Designing a minibinder against YceD

How can a small protein grip a surface that is both charged and greasy? This site on YceD, the large ribosomal RNA subunit accumulation protein from a Betaproteobacteria bacterium, sets clusters of aspartate and glutamate beside loops rich in methionine, proline and leucine. Carboxylates are costly to bury without a partner, whereas nonpolar side chains favor a close fit that excludes water. The binder brings 64 residues and two helices to the task.

Target sequence: MTSTYDPRMLPLAAFARSGGQLPGSTPIADLPRLYAQSVDAAQEGEAHFHATGSERFDATGHPQVWLHVSGHCQLTLECQRCLRPARVGLDFERDFRFVANEALAAVEDEESEEDVLVFARQFDLLDLVEDELLMAMPLVPMHETCPVAPRFSVADANFDAAAPQPANPFAVLADLKRRPAAD

Starting binder: NAVLERIASLKRRLKKHYKRLQKKIAEAGPGSDEGKRASLKAERAAKMYRQLDALEKEVEKELQ

Every structure and binding effect described here is computed, not measured. Each mutant is built on the running best, initially the starting binder, and compared with it. All swaps are in the binder.

Mutant 1. In L40I+L55A, both swaps fall on helix 2. L40 packs against target V140 and shares a backbone hydrogen bond with target L139, while L55 only grazes the target around F170. Is there any binding penalty? Prediction: Yes, a penalty, so the starting binder stays. I40 packs against target P138, L139 and V140 but lacks the backbone bond, and A55 makes no lasting contact. Either loss could be responsible.

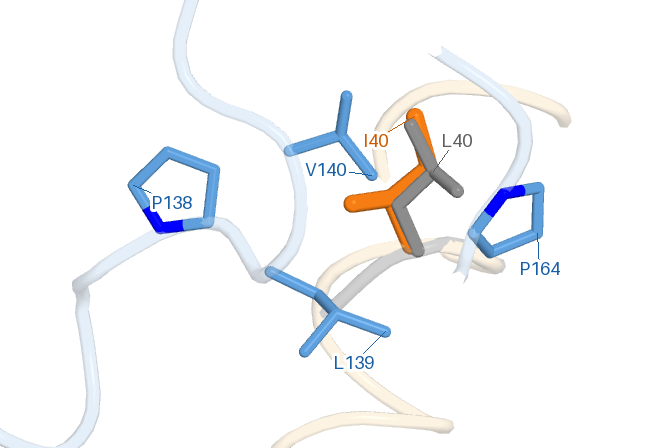
L40I beside target P138, L139 and V140, with the old binder laid onto the new pose; in the close-ups the old side chain is gray, the new one orange and the target's residues blue. Only one of the repeated predictions is pictured each time, with dashes for its possible hydrogen bonds; a bond that most other predictions lack is treated as absent in the text.

Mutant 2. L40G removes the side chain that rests on target V140. How does it look for binding? Prediction: Unremarkable, with binding essentially unchanged, and the swap is not kept. G40 merely brushes target L139, and binder E5 leaves target E102. The leucine's packing seems to contribute little.

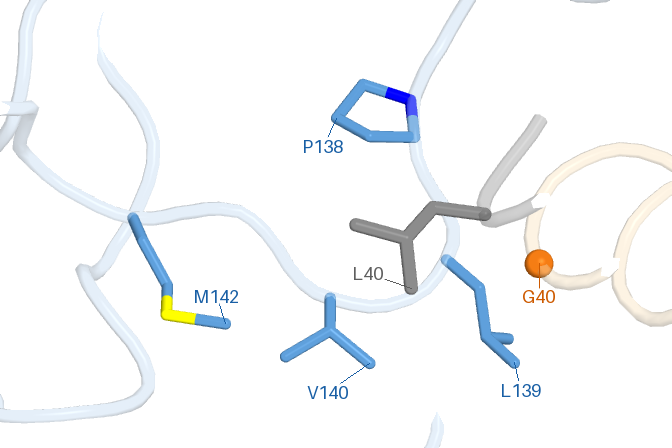
L40G near target P138, L139, V140 and M142.

Mutant 3. S9Y+R44N alters both helices. S9 has only glancing contact with target E102 and L117. R44 lies along target M137, P138 and L139 and hydrogen-bonds to the backbone of target L134. Does the pair compromise binding relative to the running best? Prediction: No, it's an improvement, and this becomes the running best. Y9 packs against target L117, and N44 keeps the loop packing while bonding to the backbone of target M137 instead. Binder R13 trades its salt bridge with target D131 for one with D115, and binder L55 settles against target L173. The ring may cover exposed nonpolar surface and the short amide may fit the loop better, but neither swap is tested alone.

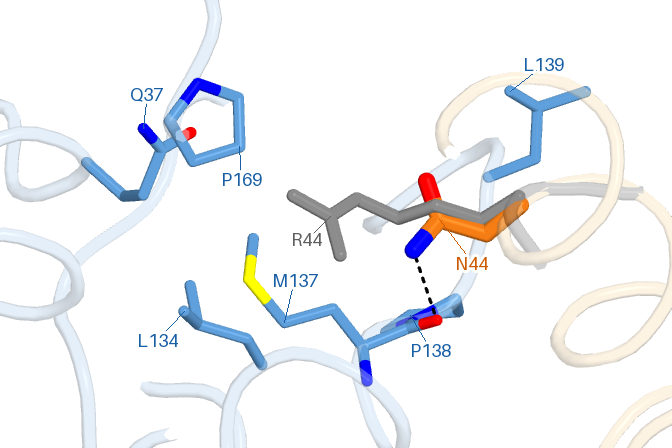
R44N beside target L134, M137, P138 and L139.

Mutant 4. L14N+E43R changes L14 on helix 1, which packs against target M135 and F170, and E43 on helix 2, which leans on target L139. After these swaps, how well does the binder bind? Prediction: Probably much less well than before, so both are dropped. R43 still reaches target L139, while N14 retains M135 but loses F170. A polar amide in a greasy patch is a plausible cause, although the charge reversal at position 43 may contribute.

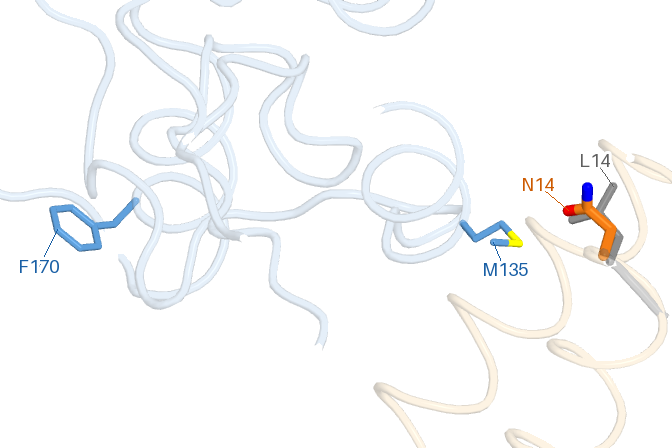
L14N with target M135 and F170.

Mutant 5. K16M+M48V changes a residue on each helix. K16 forms salt bridges with target D109 and D115 and hydrogen-bonds to target S112 and the surrounding backbone. M48 packs against target L134, M135 and F170. Does binding pay a penalty? Prediction: Yes, a large one, and the running best stands. M16 touches target D109 and E110 without any of those polar bonds, V48 reaches only F170, and binder H17 loses target M135. New polar contacts from binder K15 and H17 apparently cannot compensate. Both the lost charge and the reduced packing are suspects.

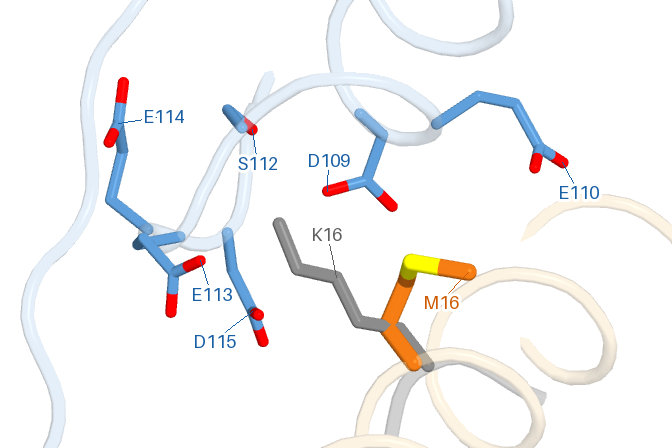
K16M among target D109, E110, S112, E114 and D115.

Mutant 6. K47F puts an aromatic ring on helix 2, where the lysine just skims target L139. How does this look for binding? Prediction: Poor; binding deteriorates, and the lysine stays. F47 packs against target L139 and P166, but binder K16 loses its salt bridge to target D115 and binder L40 slips off target P138. The ring may win its local contacts by nudging the rest of the binder out of place.

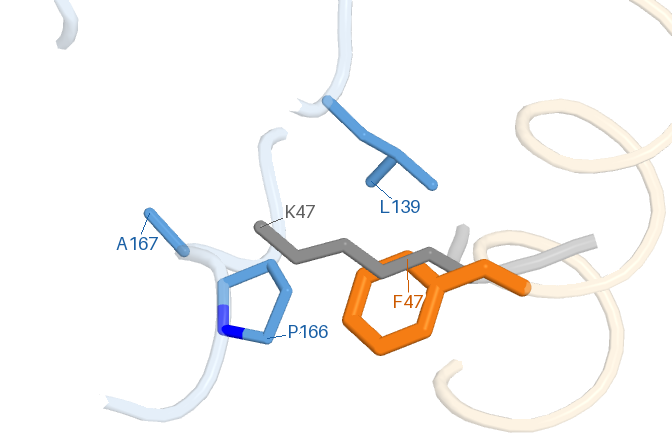
K47F near target L139, P166 and A167.

Mutant 7. L40G+V59I edits two sites on helix 2. L40 now packs against target P138 and V140 and bonds to the backbone of L139, while V59 hardly reaches target K177. Do the swaps compromise binding? Prediction: No, the mutant roughly matches the running best, without replacing it. G40 keeps the backbone bond, which needs no side chain. I59 finds no stable partner, and binder L55 leaves target L173. Again the leucine at position 40 appears dispensable.

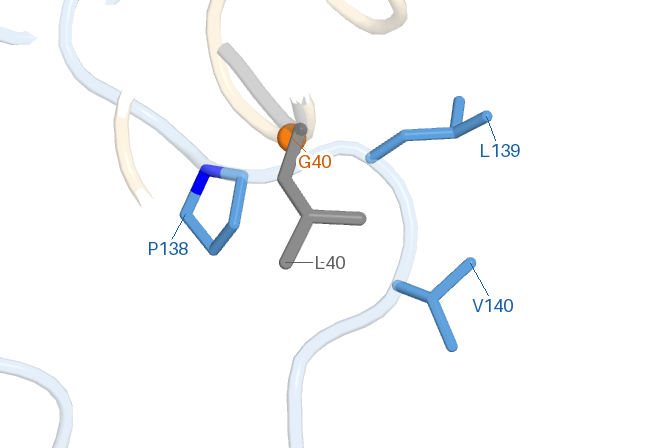
L40G beside target P138, L139 and V140.

Mutant 8. R13W+L55Q replaces R13 on helix 1, which pairs with target D115 and E132 and packs against L117 and M135, and binder L55, which rests on target F170 and L173. How well does the binder bind afterward? Prediction: Probably far less well, and neither swap is kept. No reliable binding pose emerges, so new contacts cannot be assigned. A bulky neutral ring among carboxylates and an amide on a nonpolar patch could each be disruptive.

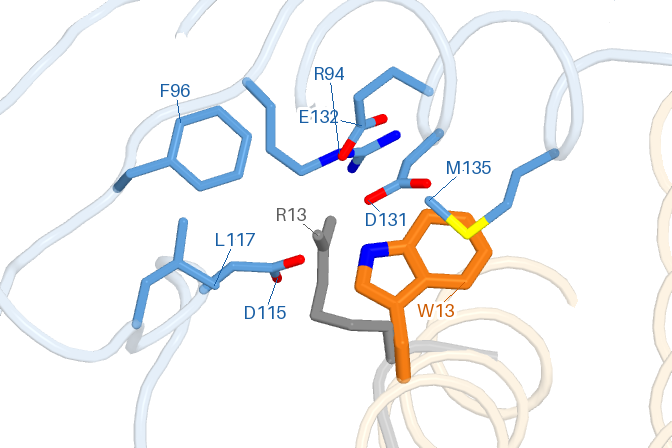
R13W near target D115, L117, E132 and M135, with the mutant laid onto the earlier design's pose.

Mutant 9. R6S shortens an arginine early in helix 1 that forms salt bridges with target D127 and D131, packs against L173 and sits near the target's positive R33. Is there any cost to binding? Prediction: None, and no bonus either, so R6 remains. S6 hydrogen-bonds to the backbone of target L176, while binder M48 and L52 pick up target N168 and A171, respectively. These gains, with relief from like-charge repulsion, may offset the lost salt bridges.

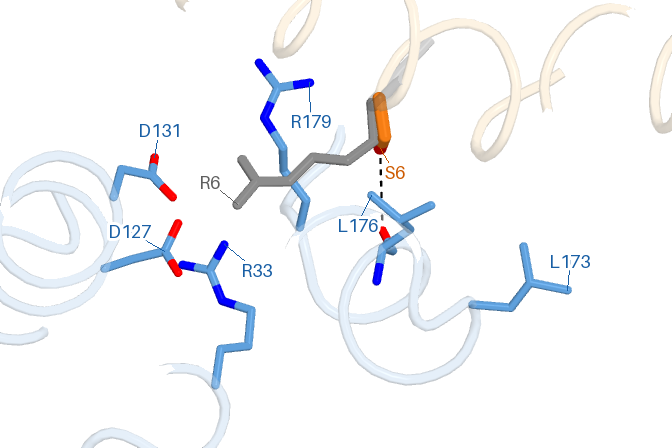
R6S with target R33, D127, D131, L173 and L176.

Mutant 10. R13S, on its own, shortens the arginine that bridges target D115 and E132 and lies against L117 and M135. What is the outlook for binding? Prediction: Poor; binding weakens, and the arginine stays. S13 scarcely reaches target D115 and M135, although binder N44 gains a bond to the backbone of target L134. This position seems to need both length and positive charge, which also fits mutant 8.

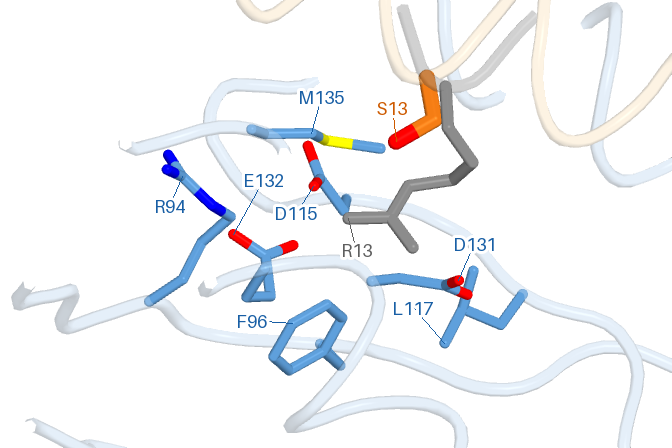
R13S among target D115, L117, E132 and M135.

Mutant 11. V59I alone slightly enlarges a residue near the end of helix 2 that only brushes target K177. Does it compromise binding relative to the running best? Prediction: No, it about matches it and is not adopted. I59 has no persistent target contact, and binder M48 and L52 gain target N168 and A171 to no evident benefit. Position 59 is probably too peripheral for an extra carbon to matter.

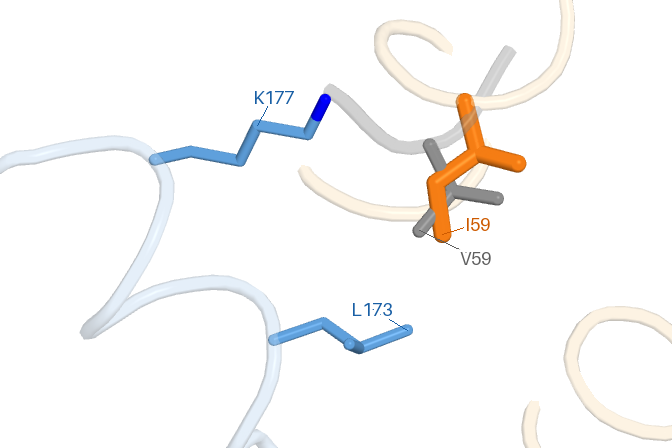
V59I near target L173 and K177.

Mutant 12. Y18H changes a helix 1 residue with no regular target contact. After the swap, how well does this binder bind? Prediction: Probably about as well as before, and the running best is unchanged. H18 also stays clear of the target, which likely explains why the rings are interchangeable.

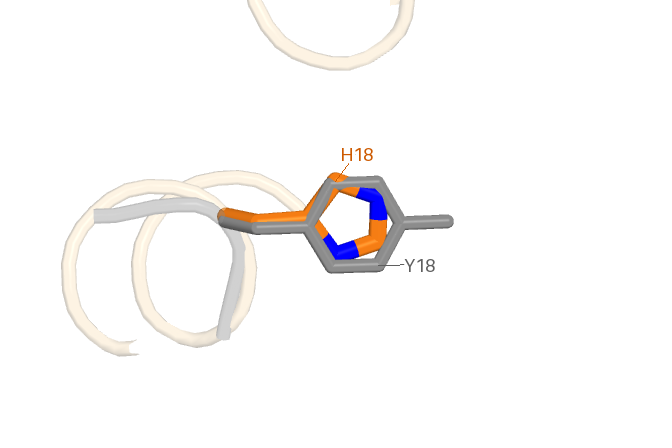
Y18H, with no target residue close enough to be drawn.

Mutant 13. K16L+H17E changes neighbors on helix 1. K16 bonds into the acidic stretch from target D109 to D115, and H17 packs against target M135 and hydrogen-bonds to its backbone. Any binding penalty from this pair? Prediction: Yes, a severe one, and both swaps are discarded. The model cannot place the binder with confidence. Removing a positive charge and adding a negative one probably suits this acidic surface badly. As in mutant 5, K16 is not changed alone, so its share is uncertain.

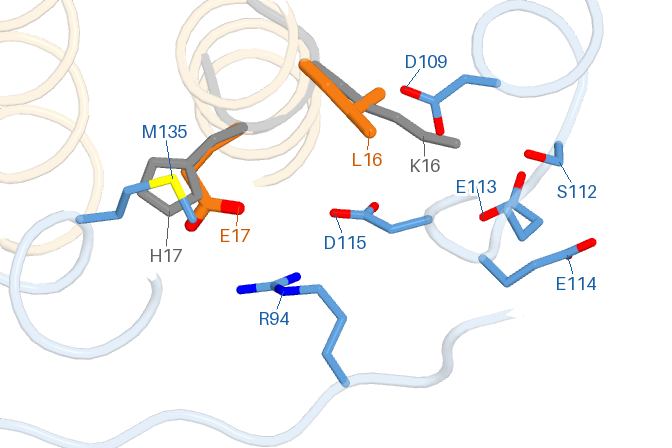
K16L+H17E near target D109, S112, D115 and M135, with the mutant laid onto the earlier design's pose.

Mutant 14. K41I replaces a helix 2 lysine that lightly touches target A136, M137 and P138. How does it look for binding? Prediction: Promising; binding improves, and this is the new running best. I41 packs against target A136 and P138. These residues offer a lysine no countercharge, so a compact nonpolar side chain probably suits them better. Here the gain belongs to a single swap.

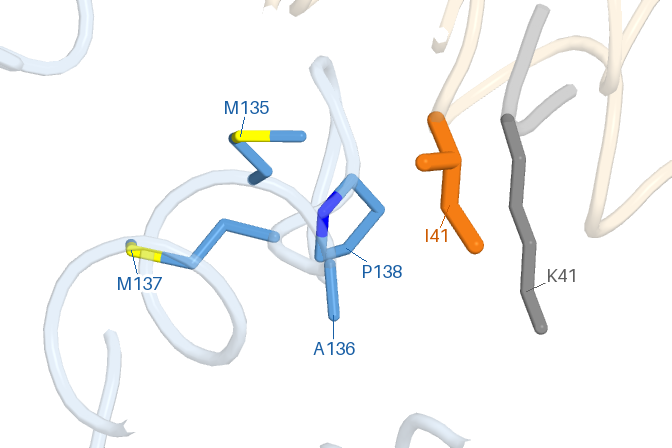
K41I beside target A136, M137 and P138.

Mutant 15. R12D+I41F alters the newly placed I41, which rests on target A136 and P138, and R12 on helix 1. R12 forms salt bridges with target E102 and D109, packs against A105 and A106, and bonds to the backbone of V116. Does the pair compromise binding? Prediction: Yes, badly, so the running best holds. No trustworthy pose is found. An aspartate facing carboxylates would be expected to repel them, though the larger ring at position 41 may also interfere.

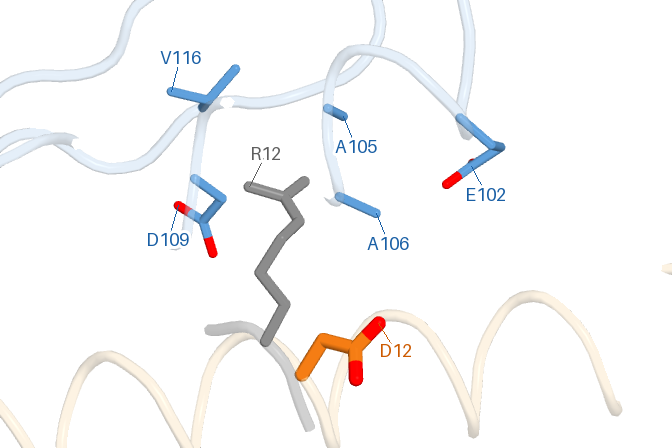
R12D with target E102, A105, A106, D109 and V116.

Mutant 16. E43D shortens the helix 2 glutamate that leans on target L139. How well does the binder bind now? Prediction: Probably much as before, and E43 is retained. D43 still packs against target L139, and binder M48 adds contact with target N168. With charge and local packing preserved, the difference in length seems unimportant.

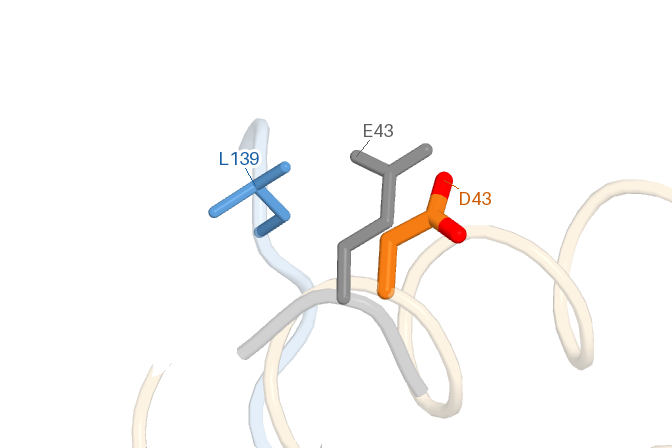
E43D next to target L139.

Mutant 17. R6H+I41F replaces the arginine paired with target D127 and D131 and the isoleucine against target A136 and P138. Is there a penalty for binding? Prediction: Yes, a heavy one, and neither swap survives. H6 barely reaches target D127. F41 packs against target A136, M137 and P138, but binder L40 loses P138 and its backbone bond to L139, and binder K16 loses its salt bridge to target D115. Since R6S is tolerated, suspicion falls on the ring crowding the loop, but I41F is never tested alone and histidine need not behave like serine.

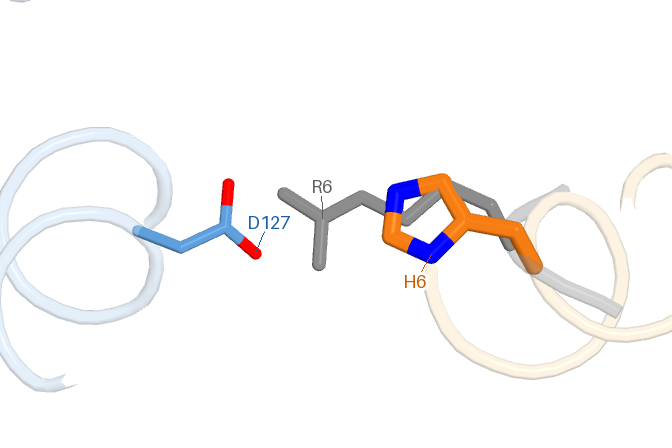
R6H near target D127, with the old binder laid onto the new pose.

Mutant 18. R12A+L40F trims the arginine that bridges target E102 and D109 and enlarges the leucine on target P138 and V140. How does this look for binding? Prediction: Unfavorable; binding declines, and the swaps are dropped. F40 keeps the leucine's contacts and adds target M142, whereas A12 loses touch with the target. Binder E5 now sits near the like-charged target E102, and binder R13 leaves target L117. The missing arginine is the likelier cause, though it is not isolated.

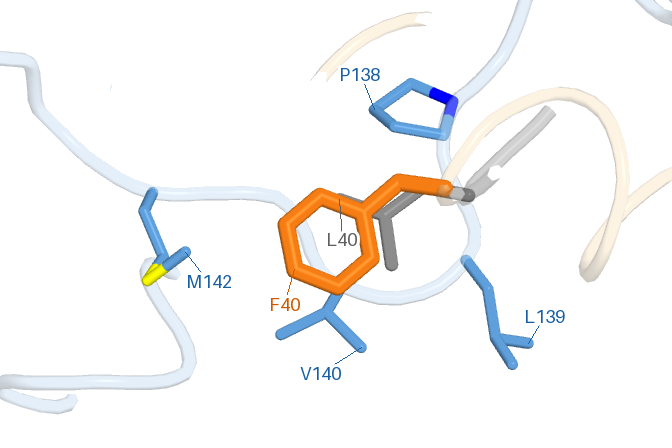
L40F with target P138, L139, V140 and M142.

The best design overall is mutant 14, carrying S9Y+R44N+K41I. It has a confidently modelled interface and is predicted to bind far better than the starting binder.

Final binder: NAVLERIAYLKRRLKKHYKRLQKKIAEAGPGSDEGKRASLIAENAAKMYRQLDALEKEVEKELQ

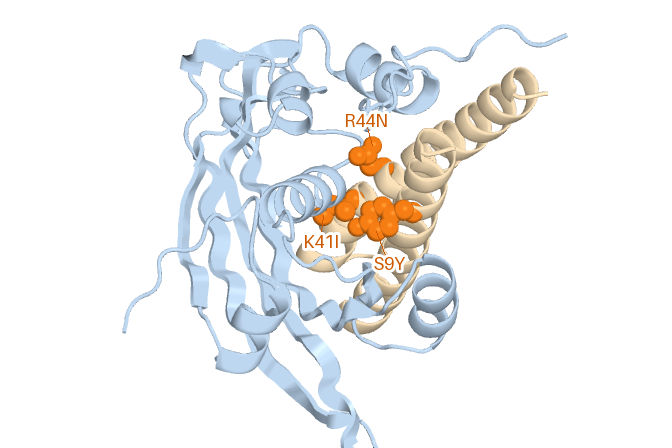
The whole final complex, with the target pale blue, the binder pale orange and the side chains that differ from the start as orange spheres.

What does this target want? On helix 1, the predictions favor long, positive side chains at binder R12, R13 and K16, facing target E102, D109, D115 and E132. The evidence is most direct for R13, since the others change only in pairs. Binder R6 also forms salt bridges, yet can give way to serine.

On the nonpolar surface, the predictions favor a compact hydrophobe at binder position 41, against target A136 and P138, and the combination of binder Y9 on target L117 with binder N44 on the backbone of target M137. Binder L14, H17 and M48 cover target M135 and F170 and appear worth keeping. Binder positions 18, 40, 43 and 59 tolerate the single swaps tried.

The predictions argue against removing or reversing the central positive charges, and against phenylalanine at position 47. With less certainty, they also discourage phenylalanine at 41 and small or polar replacements for binder L14, M48 and L55. Added packing appears useful only when the existing interface stays in place.